# GreA minibinder notebook: edits along two helices

The target is the transcription elongation factor GreA, from Bacteria candidate phyla; the sequence shown may be one domain of it. GreA helps stalled RNA polymerase resume transcription. Structures and outcomes alike are computed: the effect of each edit is inferred from how a structure-prediction model scores the interface, and nothing here is measured.

Target sequence: MAVHNSKILLTKEGVAKLAKELKKREGEIRTKLQETLNQMRSQGDLRENDGYSIAIEDFQNNEEKISEIKDKLEKAEVVVKRKSTKVEVGSKVTIECEGGQLKTFDIVGDSEANPLESKVSYKSPIGGSLLEKKKGNKVTIETPSGKMTCKIVEIQ

Starting design, a 75-residue minibinder: SSYREILKDLLQQVQEMLREATRRFRQKIRKLRRKRGQMSRKKFRRKARRRRREFRAEEAELEYQMREFRRQIAA

Predicted structure:
Amino acid sequence: MAVHNSKILLTKEGVAKLAKELKKREGEIRTKLQETLNQMRSQGDLRENDGYSIAIEDFQNNEEKISEIKDKLEKAEVVVKRKSTKVEVGSKVTIECEGGQLKTFDIVGDSEANPLESKVSYKSPIGGSLLEKKKGNKVTIETPSGKMTCKIVEIQ
Amino acid sequence: SSYREILKDLLQQVQEMLREATRRFRQKIRKLRRKRGQMSRKKFRRKARRRRREFRAEEAELEYQMREFRRQIAA
Repeated sequence: MAVHNSKILLTKEGVAKLAKELKKREGEIRTKLQETLNQMRSQGDLRENDGYSIAIEDFQNNEEKISEIKDKLEKAEVVVKRKSTKVEVGSKVTIECEGGQLKTFDIVGDSEANPLESKVSYKSPIGGSLLEKKKGNKVTIETPSGKMTCKIVEIQ
Repeated sequence: SSYREILKDLLQQVQEMLREATRRFRQKIRKLRRKRGQMSRKKFRRKARRRRREFRAEEAELEYQMREFRRQIAA
């Protein structure tokens, strides 16, 4: 489904990663794909089942990915990490739940999410319940077993 | 424990990410099938294989995360 013209929140690191990929795809990757196209064209067989058809598809796929990255960067609202009293995209948040155990999460954009590395999207249940909260606030997180109440003990 | 419940929630989030990835893959294949008459059978198979390869890469990463969460929950 196409993303409507709404802002997408990304960390500074997330934007840098997209920009690096864009530079690579517009530079060395595009150049290599153009060279492959020229090579196949000079060999002169344009039938659908030959290397020329594949080379065209690879070039077009790269151009499509370039367009997708540019669209994301255009819609991106970059959150610059700063010292803050409330949870924002880019915050590192430590919560304490029943039992006194602590867990720390990085609040990130959707495309940056990696739950195993404790990077949760601001749109996820955990990330969303933490967003805009302050140290000492109690938050309710929906788990598979129901709702869990935790307290924010640190925001970095 | 609350720590174990957090791990179960993260596991469920990865499972949902996998379901969403599967849904997106199936949609891409349906769109490709609607265009089958506009391309050779070989070209259709190549395009389908590309979409499947991309999905399998995402699937493998998410399945790895699920295995890791299950290991941590069992400990």

The starting design lays two helices against the target. On helix 1, Ser2, Tyr3, Glu5, Ile6, Asp9, Leu10, Gln12, Val14 and Met17 face the target. Leu10 sits among the target's Phe105, Pro115 and Ile126, while Ile6 packs against Phe105 and Met148. On helix 2, Arg46 and Lys47 pair with the target's Glu57, and Arg50 pairs with Asp58. Further along, Tyr64, Gln65, Glu68 and Phe69 gather around the target's Leu116.

Each variant below modifies the reference, meaning the best design so far by prediction. The starting design is the first reference.

## Variant 1: Gln13 to Asp

Gln13, on helix 1, only grazes the target's Ser124, Pro125 and Ile126. The edit replaces it with a shorter, negatively charged residue. By the model, the variant is less likely to bind, and the reference stays. Asp13 has no reliably placed contacts. A likely reason is that a charge suits the nonpolar Pro125 and Ile126 poorly.

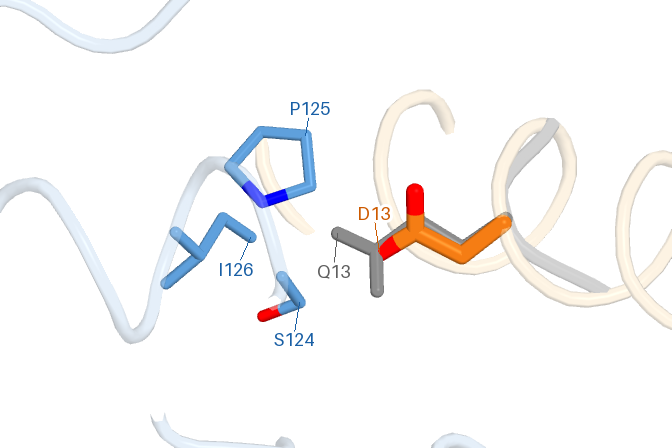
Gln13 to Asp near the target's Ser124, Pro125 and Ile126, laid onto the earlier design's pose; old side chain gray, new one orange, target residues blue. These views use one predicted model apiece and draw its polar contacts as dashes; the text counts only contacts that most of the models share.

## Variant 2: Ser2 to Asp, Gln13 to Pro, Glu54 to Ser

Ser2, near the start of helix 1, packs against the target's Cys97 and Glu98 and hydrogen-bonds to the backbone of Glu98. Gln13 has its slight contacts with Ser124, Pro125 and Ile126, and Glu54, on helix 2, has no lasting target contact. Together the edits are predicted to be damaging, so the reference stands. The model does not place the new residues with confidence. Asp2 would bring negative charge close to the target's Glu98, and proline can disturb a helix; either may contribute, but the edits are not separated.

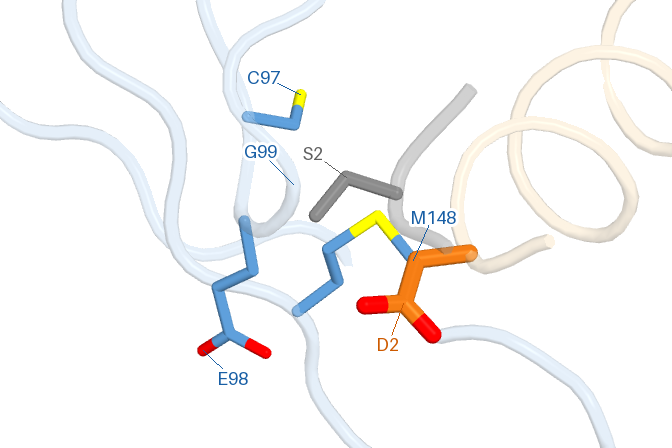
Ser2 to Asp, with the target's Cys97, Glu98, Gly99 and Met148.

## Variant 3: Gln13 to Ser

The same Gln13, with its light touch on the target's Ser124, Pro125 and Ile126, becomes a small polar residue. Predicted affinity is lower, and the reference is unchanged. No dependable contacts emerge for Ser13. Its side chain is shorter than glutamine's and still polar, so it probably offers this nonpolar patch even less.

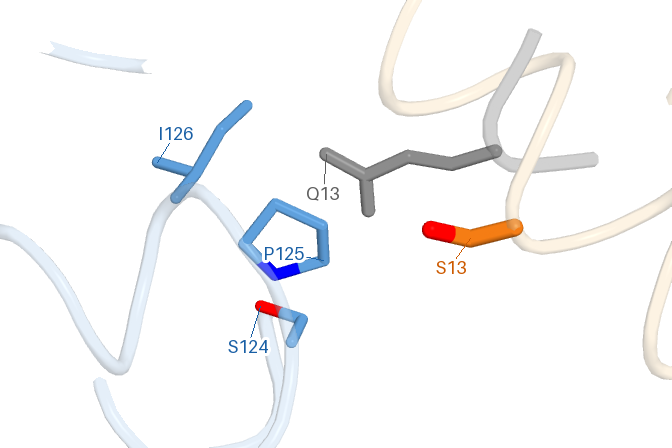
Gln13 to Ser, with the target's Ser124, Pro125 and Ile126.

## Variant 4: Tyr3 to Met, Gln13 to Leu, Phe69 to Leu

Tyr3, on helix 1, packs against the target's Gln101. Gln13 still makes only passing contact, and Phe69, on helix 2, packs against Pro115 and Leu116. The combination is predicted to be strongly advantageous and becomes the new reference. Met3 now reaches Lys103 as well as Gln101, Leu13 packs against Pro115 and Ser124, and Leu69 keeps Leu116 but gives up Pro115. Elsewhere, Ser2 loses its packing and Leu10 its contact with Ile126. Nonpolar Leu13 plausibly suits its surroundings better than glutamine, though the gain belongs to the three edits jointly.

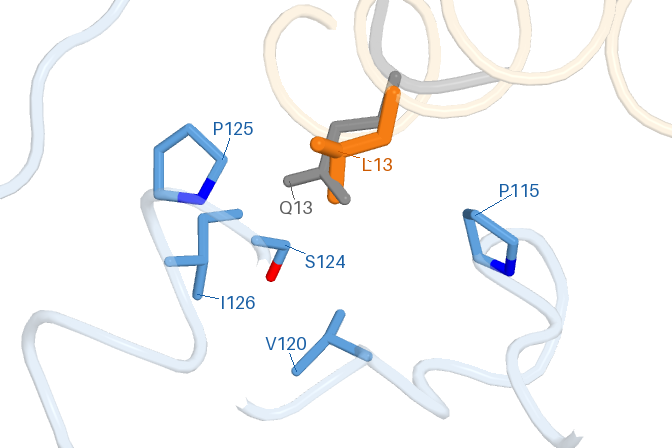
Gln13 to Leu, with the target's Pro115, Val120, Ser124, Pro125 and Ile126.

## Variant 5: Leu10 to Gln

In the new reference, Leu10 packs against the target's Phe105 and Pro115 from the middle of the helix 1 contact surface. The edit gives it a polar side chain. The variant is much less likely to bind, by the model, and is not carried forward. Gln10 keeps Pro115 but loses Phe105. Glutamine's polar group is probably a poor match for an aromatic, nonpolar neighbor.

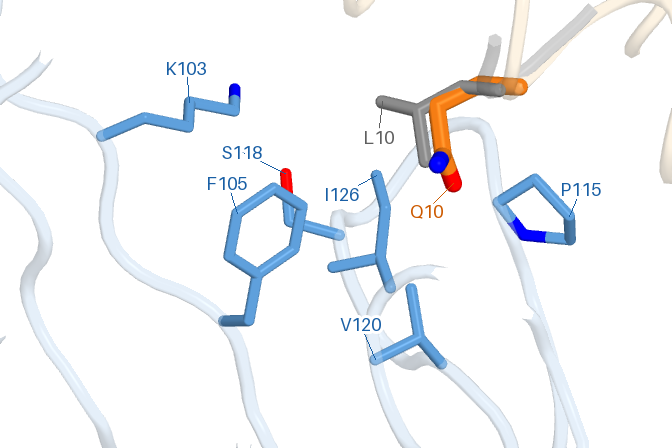
Leu10 to Gln, with the target's Lys103, Phe105, Pro115, Ser118, Val120 and Ile126.

## Variant 6: Glu5 to Tyr, Leu13 to Ile, Arg46 to Ser

Glu5, on helix 1, packs against the target's Thr143 and Met148 and hydrogen-bonds to Ser145. Leu13 packs against Pro115 and Ser124. On helix 2, Arg46 packs against Ile54 and Glu57, with a salt bridge to Glu57. Predicted affinity is far lower, and the reference holds. Tyr5 keeps just a trace of contact with Met148, Ile13 retains only Pro115, and Ser46 reaches nothing consistently. Lys8 and Arg50 also lose packing, on Pro144 and Asn61. The loss of contact is broad, and no single edit can be blamed.

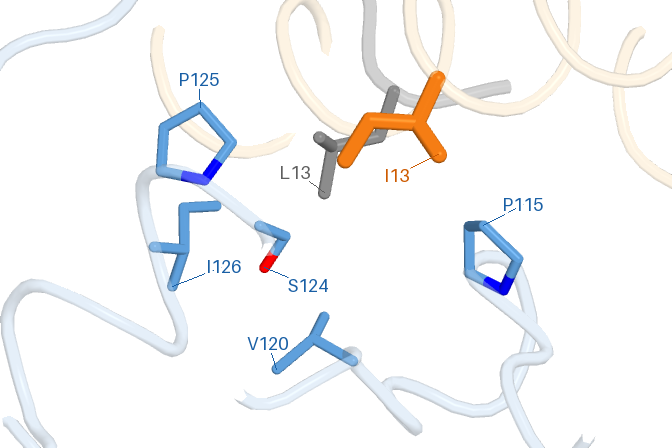
Leu13 to Ile, with the target's Pro115, Val120, Ser124, Pro125 and Ile126.

## Variant 7: Arg51 to Lys

Arg51, on helix 2, has no lasting contact with the target in this reference. The edit keeps its positive charge. It is predicted to be tolerated, with affinity about the same, and the reference remains. Lys51 makes no steady contact either, which fits the lack of effect.

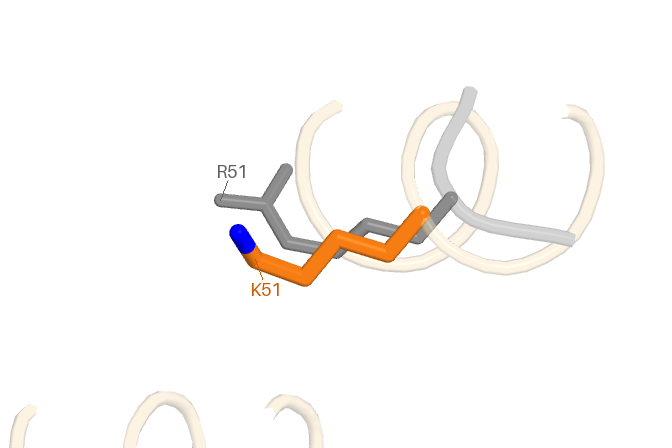
Arg51 to Lys, with no target residue close enough to be drawn.

## Variant 8: Met3 to Gln, Lys8 to Tyr, Asp9 to Lys

All three positions lie on helix 1. Met3 packs against the target's Gln101 and Lys103, Lys8 against Pro144, and Asp9 against Ile126 and Thr143. As a set, the edits leave predicted affinity about level, and the reference is kept. Gln3 merely brushes Gln101, Tyr8 retains Pro144, and Lys9 shifts to Ile141 and hydrogen-bonds to the backbone of Glu142. Leu10 loses Phe105. New contacts may offset lost ones, but the separate effects are hidden.

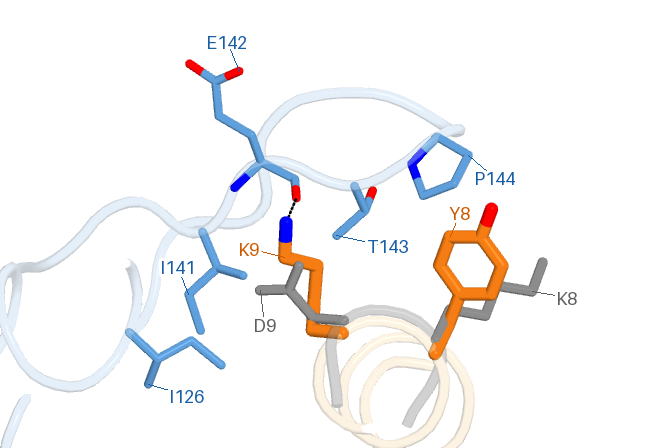
Asp9 to Lys and Lys8 to Tyr, with the target's Ile126, Ile141, Glu142, Thr143 and Pro144.

## Variant 9: Asp9 to Ala

Asp9 packs against the target's Ile126 and Thr143. Here it alone changes, to a small nonpolar residue. The edit is predicted to be advantageous, and the design with Ala9 becomes the reference. Ala9 keeps Thr143 but not Ile126, while Leu13 gains packing on Pro125 and Ile126. Removing a charge beside nonpolar Ile126 is a plausible reason.

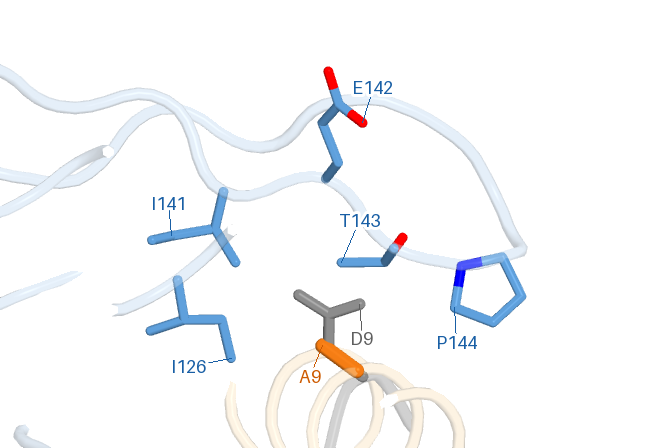
Asp9 to Ala, with the target's Ile126, Ile141, Glu142, Thr143 and Pro144.

## Variant 10: Glu68 to Ser

Glu68, on helix 2, packs against the target's Leu116. Serine is smaller and uncharged. The model sees almost no difference in affinity, so the reference stays. Ser68 still packs against Leu116, suggesting that neither the length nor the charge of glutamate matters much here.

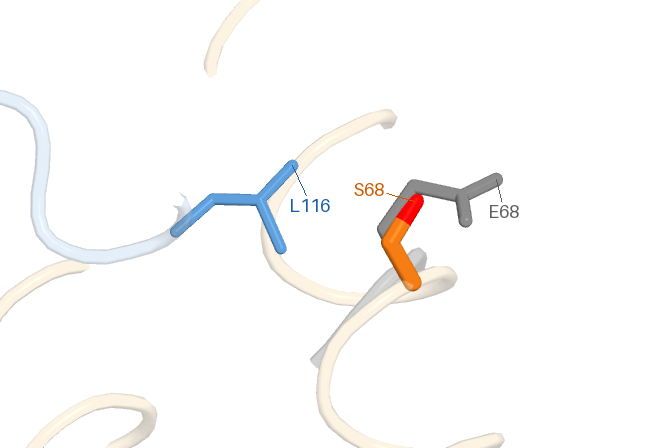
Glu68 to Ser, with the target's Leu116.

## Variant 11: Leu10 to Arg, Lys47 to Trp, Leu69 to Met

Leu10 packs against the target's Phe105 and Pro115. Lys47 lightly touches Glu57 and Gln60, and Leu69 packs against Leu116. The trio is predicted to be severely damaging and is set aside. None of the new residues has a trustworthy placement. A charged Arg10 probably fits poorly beside Phe105 and Pro115, though the other two edits may share the blame.

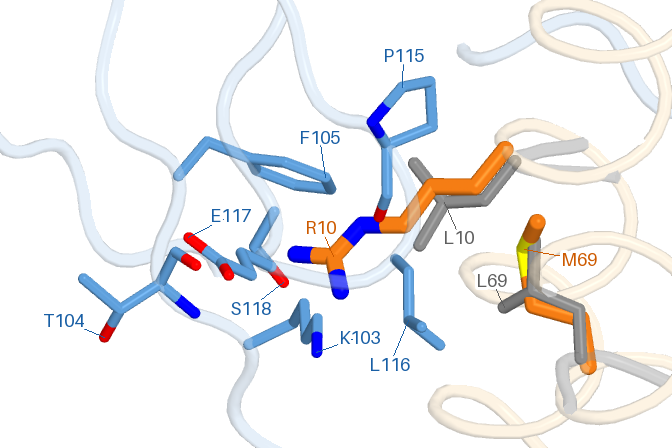
Leu10 to Arg and Leu69 to Met, laid onto the earlier design's pose, with the target's Lys103, Thr104, Phe105, Pro115, Leu116, Glu117 and Ser118.

## Variant 12: Ser2 to Ala, Arg50 to His, Arg51 to Lys

Ser2 hydrogen-bonds to the backbone of the target's Glu98. Arg50 forms a salt bridge with Asp58 and packs against Asn61, while Arg51, in this reference, pairs with Glu64. The three edits together are predicted to be tolerated; the reference does not change. Ala2 packs against Gln101, His50 keeps Asn61, and Lys51 has no lasting contact. The lost polar contacts seem to add little here.

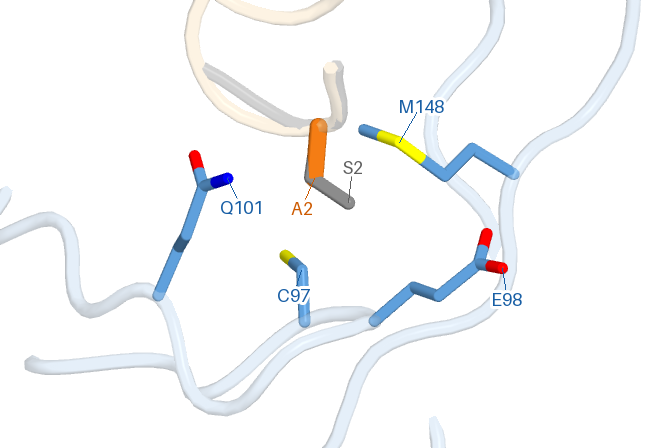
Ser2 to Ala, with the target's Cys97, Glu98, Gln101 and Met148.

## Variant 13: Ser1 to His, Glu54 to Asp, Gln65 to Ala

Ser1, in the loop before helix 1, grazes the target's Gln101, and Glu54 grazes Lys65. Gln65, on helix 2, packs against Leu116 and hydrogen-bonds to its backbone. Predicted affinity is lower, and the reference is retained. His1 and Asp54 make no steady contact; Ala65 still packs against Leu116 but cannot make the side-chain hydrogen bond. Met3's backbone hydrogen bond to Gln101 also disappears. The loss at Gln65 may matter, but it is not isolated.

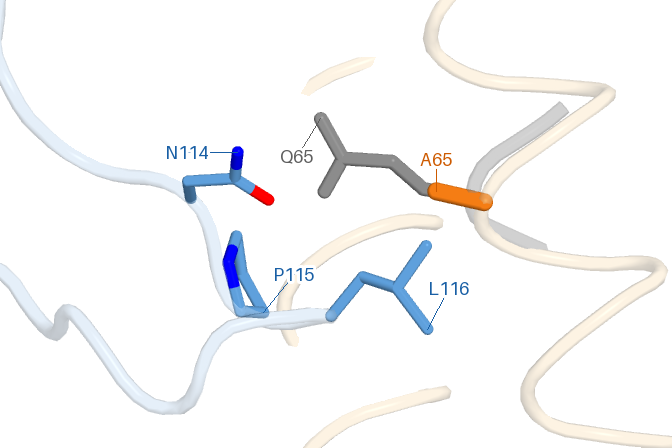
Gln65 to Ala, with the target's Asn114, Pro115 and Leu116.

## Variant 14: Arg46 to Thr

Arg46 packs against the target's Ile54 and Glu57 and forms a salt bridge with Glu57. Threonine is shorter and uncharged. By prediction, the swap is neutral, and the reference is not replaced. Thr46 still packs against Glu57, and neighboring Lys47 now packs there and takes up a salt bridge with it. That substitution of one positive charge for another may explain the tolerance.

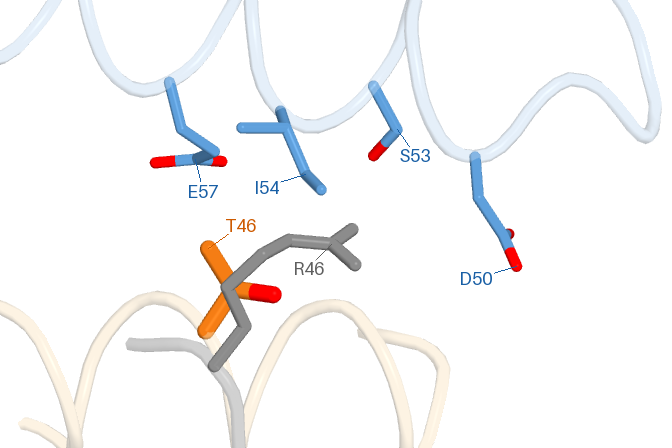
Arg46 to Thr, with the target's Asp50, Ser53, Ile54 and Glu57.

## Variant 15: Gln72 to Leu

Gln72, near the end of helix 2, has a marginal contact with the target's Leu116. The edit makes it nonpolar. Predicted affinity is practically unchanged, and the reference continues. Leu72 touches Leu116 just as lightly, so the added nonpolar character probably finds little to pack against.

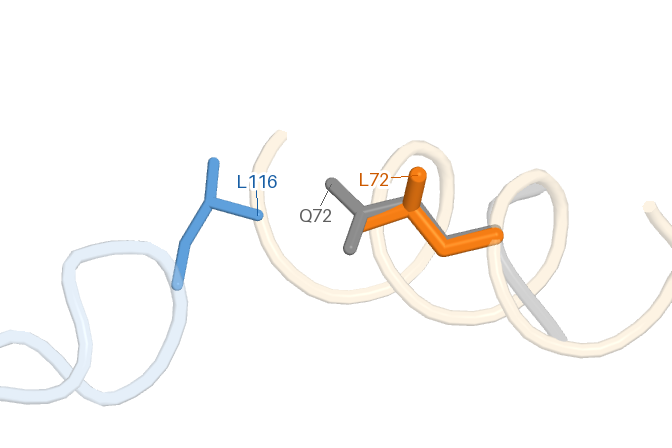
Gln72 to Leu, with the target's Leu116.

## Variant 16: Ser2 to Ala

Ser2 hydrogen-bonds to the backbone of the target's Glu98; here its edit to alanine stands alone. The variant is about as likely to bind, by the model, and the reference is kept. Ala2 gives up that bond and packs against Gln101, a trade that may roughly balance.

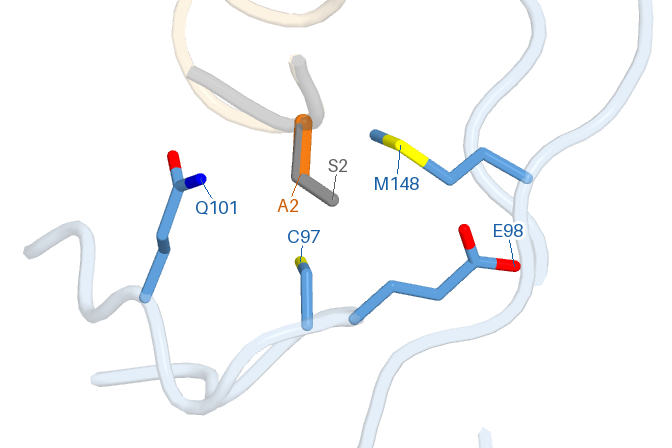
Ser2 to Ala, with the target's Cys97, Glu98, Gln101 and Met148.

## Variant 17: Glu5 to Lys

Glu5 packs against the target's Thr143 and Met148 and hydrogen-bonds to Thr143 and Ser145. The edit reverses its charge. It is predicted to be tolerated, with no clear gain, and the reference stays. Lys5 packs against Thr143, Ser145 and Met148 without the hydrogen bonds. Retained packing may make up for their loss.

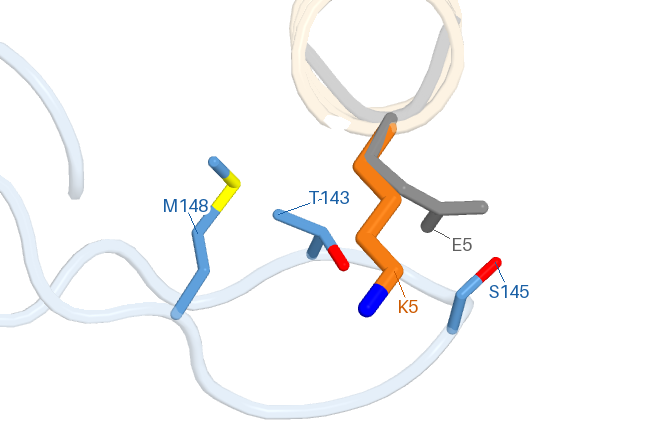
Glu5 to Lys, with the target's Thr143, Ser145 and Met148.

## Variant 18: Glu54 to Ile, Gln65 to Arg, Glu68 to Tyr

Glu54 grazes the target's Lys65. Gln65 packs against Leu116 and hydrogen-bonds to its backbone, and Glu68 packs against Leu116. Together these helix 2 edits are predicted to be highly damaging, and the reference stands. Ile54 has no steady contact, Arg65 packs against Asn114 and Leu116, and Tyr68 stays on Leu116. Arg46 loses Ile54, and Tyr64 loses Leu116. Larger side chains may crowd this patch, but the contacts do not single out a cause.

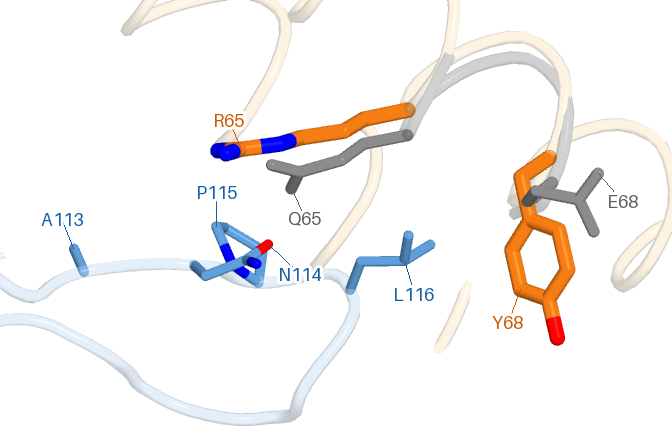
Gln65 to Arg and Glu68 to Tyr, with the target's Ala113, Asn114, Pro115 and Leu116.

## The final design

The best design by prediction is the one from variant 9. It carries Met3, Ala9, Leu13 and Leu69, and its predicted affinity is far higher than the starting design's. The model is confident of its interface.

Final design: SSMREILKALLQLVQEMLREATRRFRQKIRKLRRKRGQMSRKKFRRKARRRRREFRAEEAELEYQMRELRRQIAA

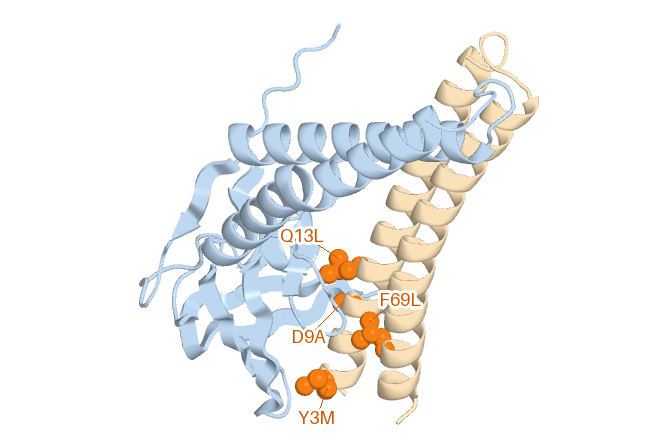
The whole final complex, with the target pale blue, the binder pale orange, and the side chains that differ from the start shown as orange spheres.

## What this target wants from a binder

The predictions favor a nonpolar core on helix 1. Leu10 has the clearest support: changing it alone to glutamine is strongly damaging, and arginine appears only in a failing group. It needs a nonpolar side chain against the target's Phe105 and Pro115. Position 13 also appears to favor leucine, near Pro115, Ser124, Pro125 and Ile126. Aspartate and serine each do worse there than glutamine, but leucine arrived with two other edits, and isoleucine was never tested alone.

At position 9, small, nonpolar alanine is favored over aspartate. Lysine was tolerated there only as part of a group. Ile6, Val14 and Met17 add nonpolar packing in the final model, but were never varied.

The edge of helix 1 is more forgiving. Position 2 accepts serine or alanine, and position 5 accepts glutamate or lysine. Met3 belongs to the favored design, yet its own value is unproven.

On helix 2, the residues around the target's Leu116 call for modest side chains that keep packing. Gln65 is worth keeping as a precaution, since both groups that changed it fared worse. Serine is tolerated at position 68, while tyrosine there remains unresolved. Leu69 is part of the favored design, but its contribution is not isolated.

Positive charges facing the target's Asp58, Glu57 and Glu64 look helpful on paper, yet single contacts there seem replaceable: threonine at 46 is tolerated, as are histidine at 50 and lysine at 51 together. The main things to avoid are polar or charged residues at position 10, and aspartate or serine at position 13.